# Side-chain swaps in a minibinder against ISxac3 transposase

The target is ISxac3 transposase from Pseudomonadota, possibly a single domain of the protein.

Target sequence: MSSIRYPEEFKIEAVKQVTDRGYKIGEVAKRLGVTPKSMHDWIKKYGDTGSQHQTITGQQDELRQLKAQLRRVTEERDILKEAAVYFASESKKNMIIDWVNTGLK

The site is mostly helical and draws on both ends of this chain, roughly I4 to L32 and Y86 to K105. The binder has 88 residues in three helices.

Starting binder: SNEIRAELAKLIEEAGKELQEAAQELANRSEVFSEEQQKIAFDIFIAIAILKGARAALAQGLPEEEVKQFYEKLMENIEKIKKALAAQ

This is the structural model for those sequences.
Amino acid sequence: MSSIRYPEEFKIEAVKQVTDRGYKIGEVAKRLGVTPKSMHDWIKKYGDTGSQHQTITGQQDELRQLKAQLRRVTEERDILKEAAVYFASESKKNMIIDWVNTGLK
Amino acid sequence: SNEIRAELAKLIEEAGKELQEAAQELANRSEVFSEEQQKIAFDIFIAIAILKGARAALAQGLPEEEVKQFYEKLMENIEKIKKALAAQ
């Protein structure tokens, strides 16, 4: 994407993809056509939503460690994996429905 | 010009309705989203962010070419979403 100015509302929404929806910074940046540096800067500025300075890197590392731990301890316990998929699906579906129902706001 | 800005506003809102229809279609398809459907949901969330960016850029009076770049990216994402939905 060429050199364009990003409105504050766009930056806030971009940050929500990471802080609220849990997507990786690199994937969000790629799809929005912005630099990972911009995403990191925006998260620092707009990402304080009641959680004390927890970085996205810290959350991603914690999730990675939990997945590895689950693999070591419960490698044959597909039920926990299916439950996590179900919860993620339900949450994302509800967010889509809410957006549609509130008139594209 | 005011005519170009008015046309962009109309196009952006029409894109918003297309995105709303695609989002509703995905939500109606399954009680539990598959991995592919969750990828479509990601693309929908990205398109929502771009739609809000396009609206904000227009409202703030940014140059028409910059608003158009938001619109073009929005339509690129909507077409990707519609193609992925059709492949389901």

All structures and effects on binding here are computational predictions, not measurements. Each candidate is made from, and compared with, the reference, meaning the best design so far.

## K52Y, F70L and K80R

If K52Y, F70L and K80R are built into the binder, the target is predicted to find it a far looser partner. In the reference, binder K52 forms a salt bridge with target E13 and a hydrogen bond to the backbone of target K105. Binder F70 rests against target I4, Y6, P7 and F10, while binder K80 lies near the like-charged target R31.

Tyrosine gives up a charge, leucine gives up a ring, and arginine stays positive. The candidate cannot be placed reliably, so any contribution from each is an inference.

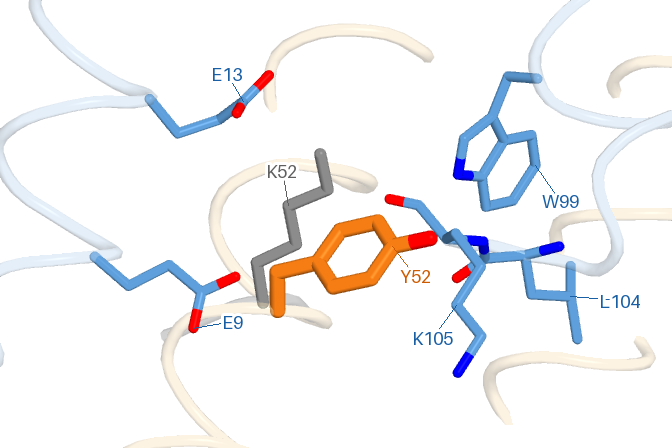
K52Y overlaid on the reference pose near target E13 and K105, with the old side chain gray, the new one orange and target residues blue. In every panel, a dashed line is a polar contact in that particular model; the text follows the consensus of the predictions, so the two can differ.

## Q38E, A49V and I50W

The candidate with Q38E, A49V and I50W is expected to bind more tightly than the reference. All three lie in helix 2. Binder A49 reaches only target E13, whereas valine also meets F10, A14, Q17 and L32. Tryptophan at 50 keeps target L32 and adds F10. Glutamate at 38 merely grazes target S89 and K92, where glutamine leaned on S89.

Fuller nonpolar packing plausibly explains the gain, although no swap is isolated. This candidate becomes the reference.

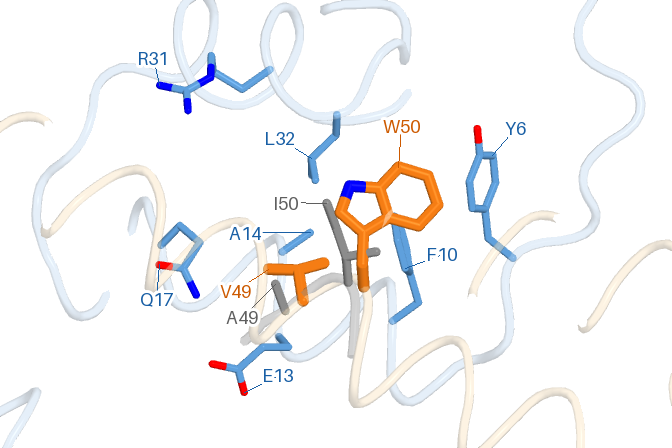
A49V and I50W beside target F10, E13, A14, Q17 and L32.

## V49T

Introducing V49T lowers the binder's predicted affinity. Threonine has nearly the shape of valine, keeps target F10, E13, A14 and L32 as neighbours, and hydrogen-bonds to target Q17. Burying a hydroxyl means stripping away its water, and the new bond probably does not repay that cost. Valine stays.

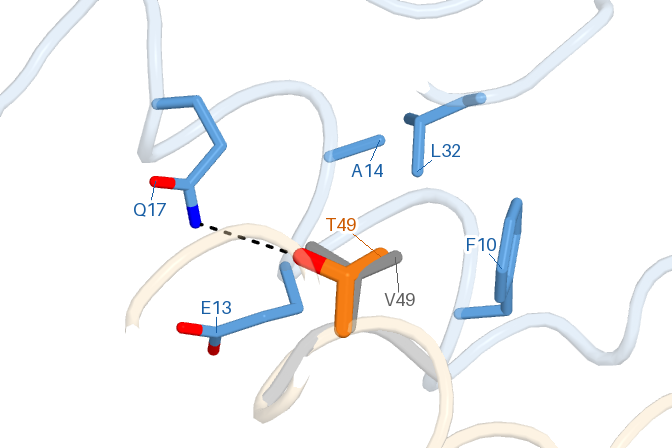
V49T among target F10, E13, A14, Q17 and L32.

## Q20V

With Q20V, computed binding comes out about equal to the reference. Either residue at this helix 1 position lies against target V100 and L104, though valine loses a hydrogen bond to the V100 backbone. Binder Q24 picks up target V100, while binder A23 leaves target W99 and binder K52 loses its hydrogen bond to target K105. These small changes may cancel, and Q20 is kept.

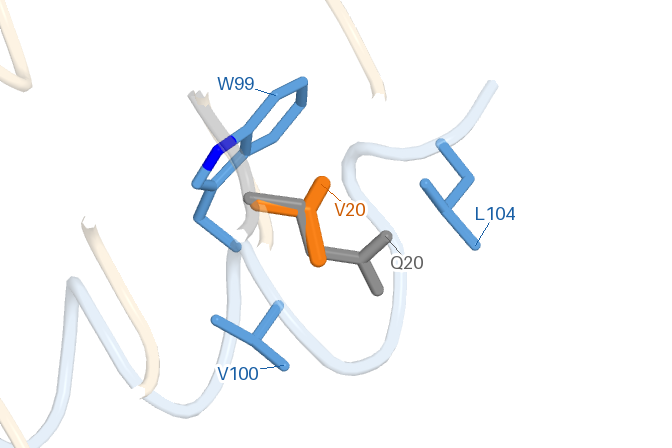
Q20V next to target W99, V100 and L104.

## L62D and F70W

All told, the L62D and F70W candidate is modelled to bind more weakly. In the binder's loop, L62 brushes target R5 and P7, but aspartate makes no lasting contact. In helix 3, tryptophan at 70 keeps target Y6, P7 and F10 and loses I4. Either loss could matter, and neither swap is kept.

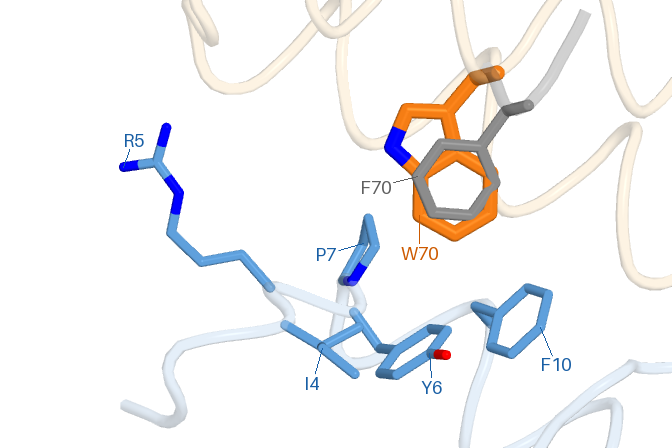
F70W beside target I4, Y6, P7 and F10.

## F45P and E66I

If F45P and E66I are introduced, the binder is predicted to become a much looser partner. Binder F45 spans both parts of the site, touching target R21, Y23, M95 and I96, and binder E66 pairs with target R5. No dependable bound structure emerges for the candidate. Proline removes the ring and probably distorts helix 2, while isoleucine cannot form a salt bridge.

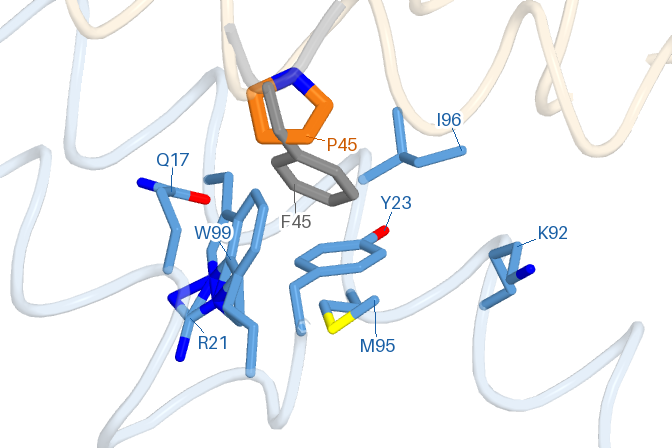
F45P among target R21, Y23, M95 and I96.

## L62D, P63D and F70Y

For L62D, P63D and F70Y together, the prediction is looser binding than the reference. The binder's L62 and P63 touch the target only lightly. Of their replacements, D62 skims target R5 and D63 finds no steady partner, so placing acids near an arginine does not guarantee a salt bridge. Tyrosine at 70 hydrogen-bonds to the backbone of target R5 but loses Y6. The new bond apparently fails to offset the combined losses.

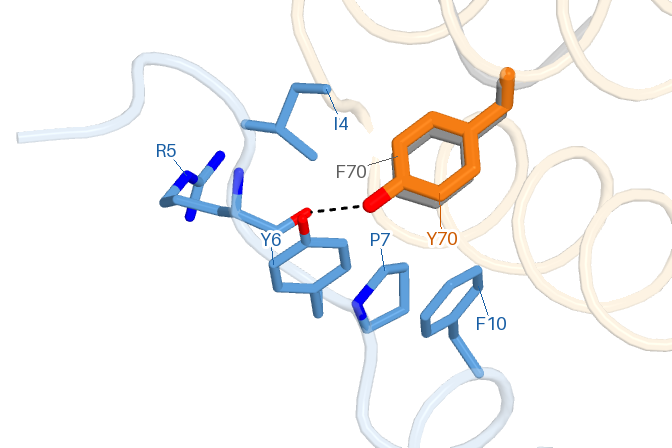
F70Y with target I4, R5, Y6, P7 and F10.

## S30Q, I46S and A57D

Introducing S30Q, I46S and A57D sharply reduces predicted affinity. Binder S30 holds target K93 through a backbone hydrogen bond, which glutamine could in principle keep. Binder I46 covers target R31 and L32, and binder A57 just reaches target P7. The candidate's placement is uncertain, but serine would remove nonpolar bulk from helix 2, and aspartate would put a charge beside a proline ring.

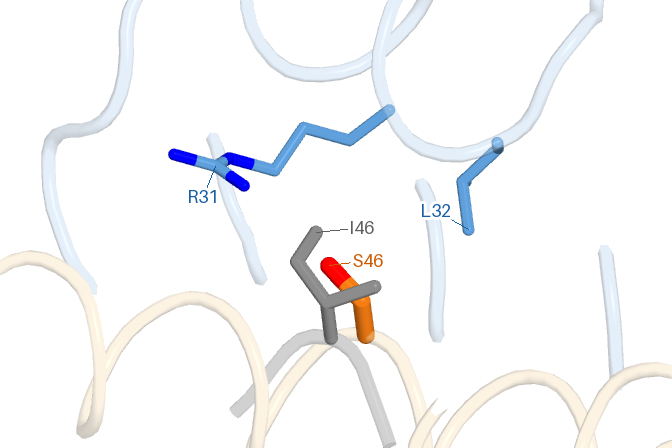
I46S facing target R31 and L32.

## K52Y and E66Q

With K52Y and E66Q, modelled binding comes out far weaker than for the reference. Each swap removes a charge used in a salt bridge, binder K52 with target E13 and binder E66 with target R5. Any relief of repulsion between position 52 and target K16 seems insufficient. The model settles on no clear arrangement, and K52Y again has company, so its own cost is unknown.

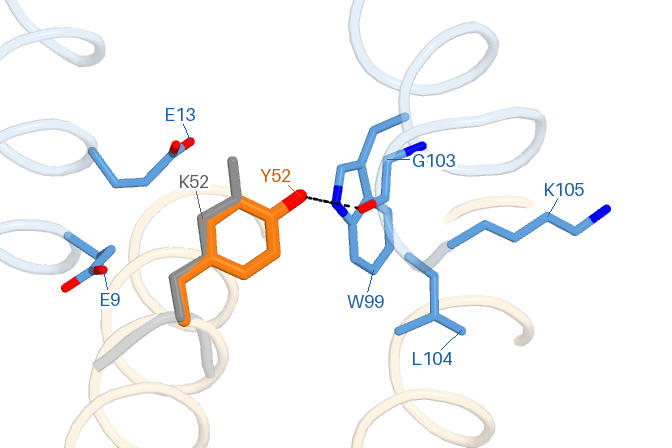
K52Y near target E9, E13, W99 and K105.

## K39E

All told, the K39E candidate is predicted to bind more strongly. Lysine at this helix 2 position has no steady target contact, whereas glutamate forms a salt bridge with target R31. Binder E38 also settles against target S89. Reversing the charge probably turns an idle position into an attraction for the arginine, and K39E joins the reference.

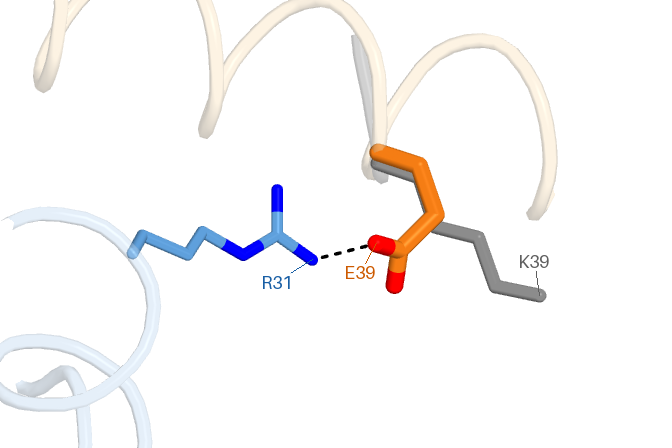
K39E beside target R31.

## Q20L, L62E and F70D

If the binder takes Q20L, L62E and F70D, the target is expected to hold it far more loosely. Leucine at 20 adds target W99 to its neighbours V100 and L104. However, neither new acid keeps a steady contact, and binder E66 loses its salt bridge to target R5. The likeliest cost is removing the ring that covered target I4, Y6, P7 and F10, though the swaps are not separated.

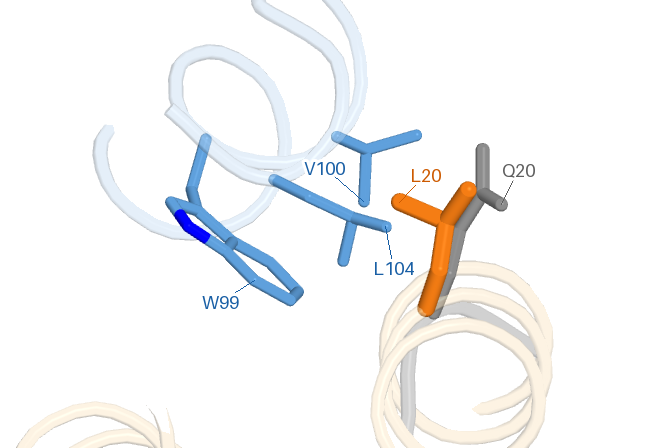
Q20L alongside target W99, V100 and L104.

## F42Y, F45W and V49R

The candidate carrying F42Y, F45W and V49R is computed to be much looser than the reference. Binder F42 normally lies on target Y23, E27, V28 and R31, with binder F45 and V49 packed along the same helix face. All three replacements are larger, and arginine brings a charge toward target F10 and L32. Crowding and charge burial are plausible causes, but there is no trustworthy structure to confirm them.

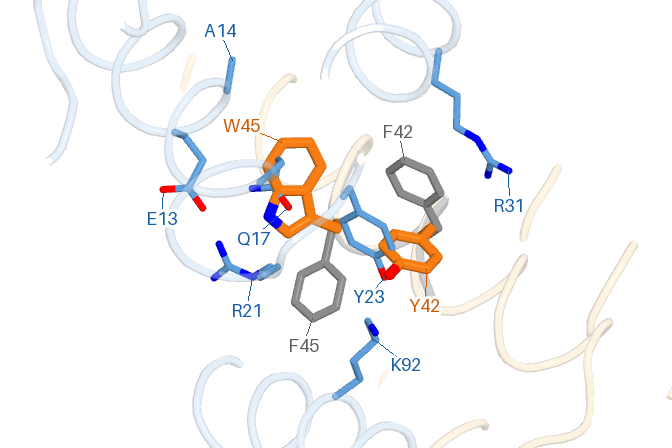
F45W and F42Y overlaid on the reference pose near target Q17, R21, Y23 and R31.

## A23M, E39Q and V49F

Introducing A23M, E39Q and V49F greatly decreases predicted affinity. Binder A23 already touches target W99, and binder V49 fits among target F10, A14 and L32, so larger residues may lack room. Glutamine at 39 also gives up the charge that pairs with target R31. The candidate has no well-defined binding mode, so this reasoning rests on the reference.

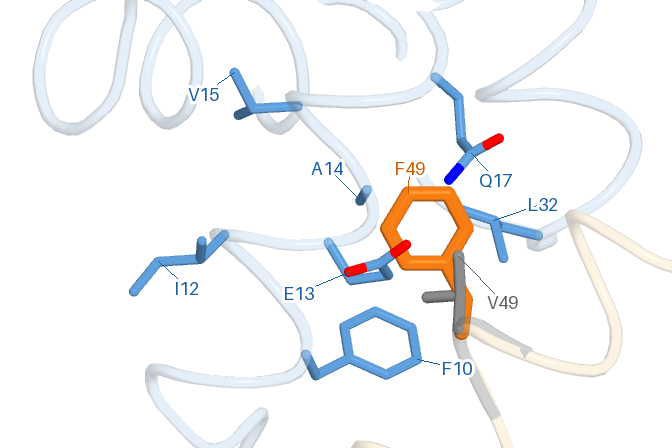
V49F overlaid on the reference pose among target F10, E13, A14, Q17 and L32.

## L62Y and Q69Y

With L62Y and Q69Y, predicted binding comes out stronger than for the reference. Two glancing contacts become close packing, as binder Y62 in the loop lies against target R5 and P7, and binder Y69 in helix 3 against target I4. Flat aromatic rings often sit well on proline and arginine, which may explain part of the gain. Both swaps enter the reference.

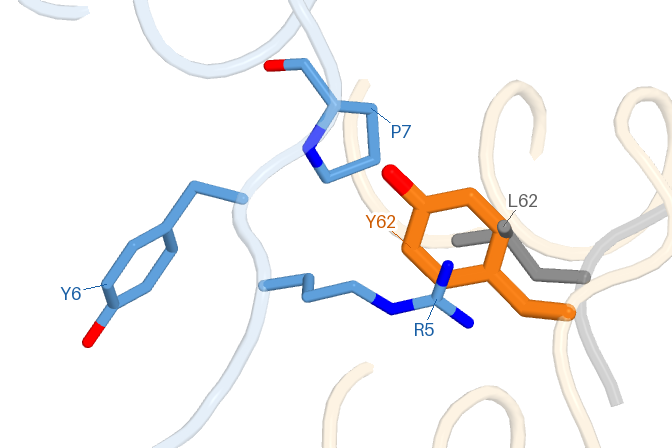
L62Y beside target R5, Y6 and P7.

## Q20A, F42M and E66I

All told, the Q20A, F42M and E66I candidate is modelled to bind far more weakly. Alanine at 20 still touches target L104, and methionine at 42 keeps target Y23, E27, V28 and R31. Isoleucine at 66 trades the salt bridge with target R5 for a faint touch on I4. New bonds from binder E38 to target K92 and binder Y62 to target R5 apparently do not compensate. The lost charge or ring may matter, but the contacts hardly explain so large a drop.

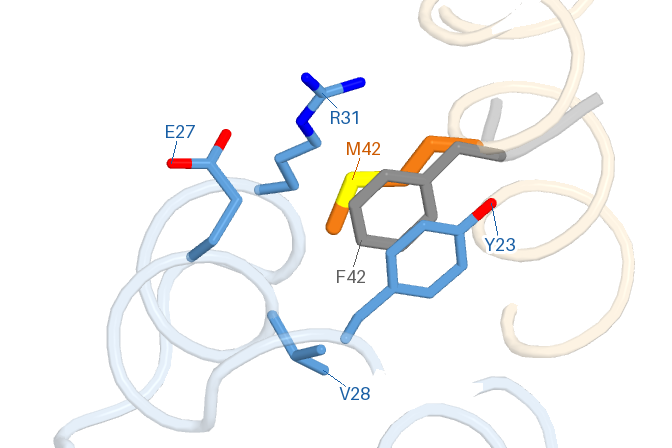
F42M against target Y23, E27, V28 and R31.

## Y62L

If Y62L is made in the reference, the binder is predicted to be a far looser partner. Leucine keeps target R5 but loses P7. Because binder Y69 remains, this candidate isolates position 62 and suggests that the tyrosine matters by spanning both target residues. Y62 stays.

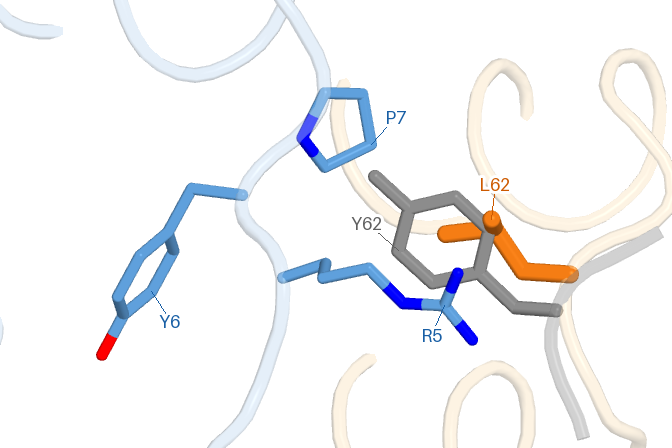
Y62L next to target R5, Y6 and P7.

## The resulting design

The best design carries Q38E, K39E, A49V, I50W, L62Y and Q69Y. It is predicted to bind far better than the start, with a confidently modelled interface.

Final binder: SNEIRAELAKLIEEAGKELQEAAQELANRSEVFSEEQEEIAFDIFIAIVWLKGARAALAQGYPEEEVKYFYEKLMENIEKIKKALAAQ

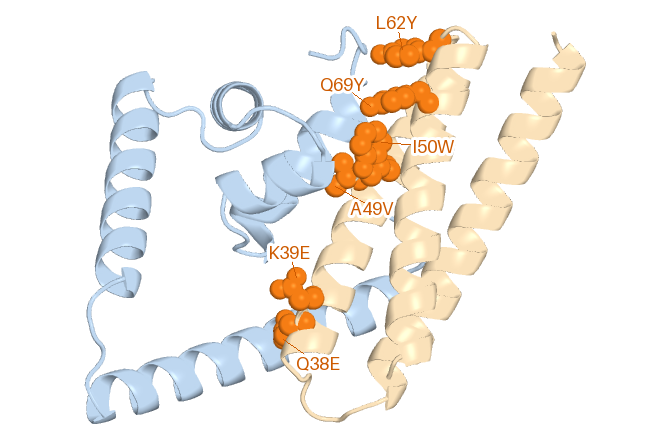
The final complex, with the target pale blue, the binder pale orange and side chains that differ from the start as orange spheres.

## What this target wants from a binder

The predictions favor a nonpolar face on binder helix 2, made of F42, F45, I46, V49 and W50. Valine suits position 49 better than the similarly shaped but polar threonine. Over the target's I4 to F10 stretch, they favor aromatic rings at binder 62, 69 and 70, with the clearest evidence for Y62.

Around this packing, they favor complementary charges: binder E39 and D43 for target R31, binder K52 for target E13, and binder E66 for target R5. Binder position 20 accepts either glutamine or valine.

They disfavor proline, much bulkier residues or polar replacements in the packed face of helix 2, along with acids at 62 or 70 and the loss of salt bridges. Most of these warnings come from combined swaps, so they apply more firmly to the combinations than to any one residue.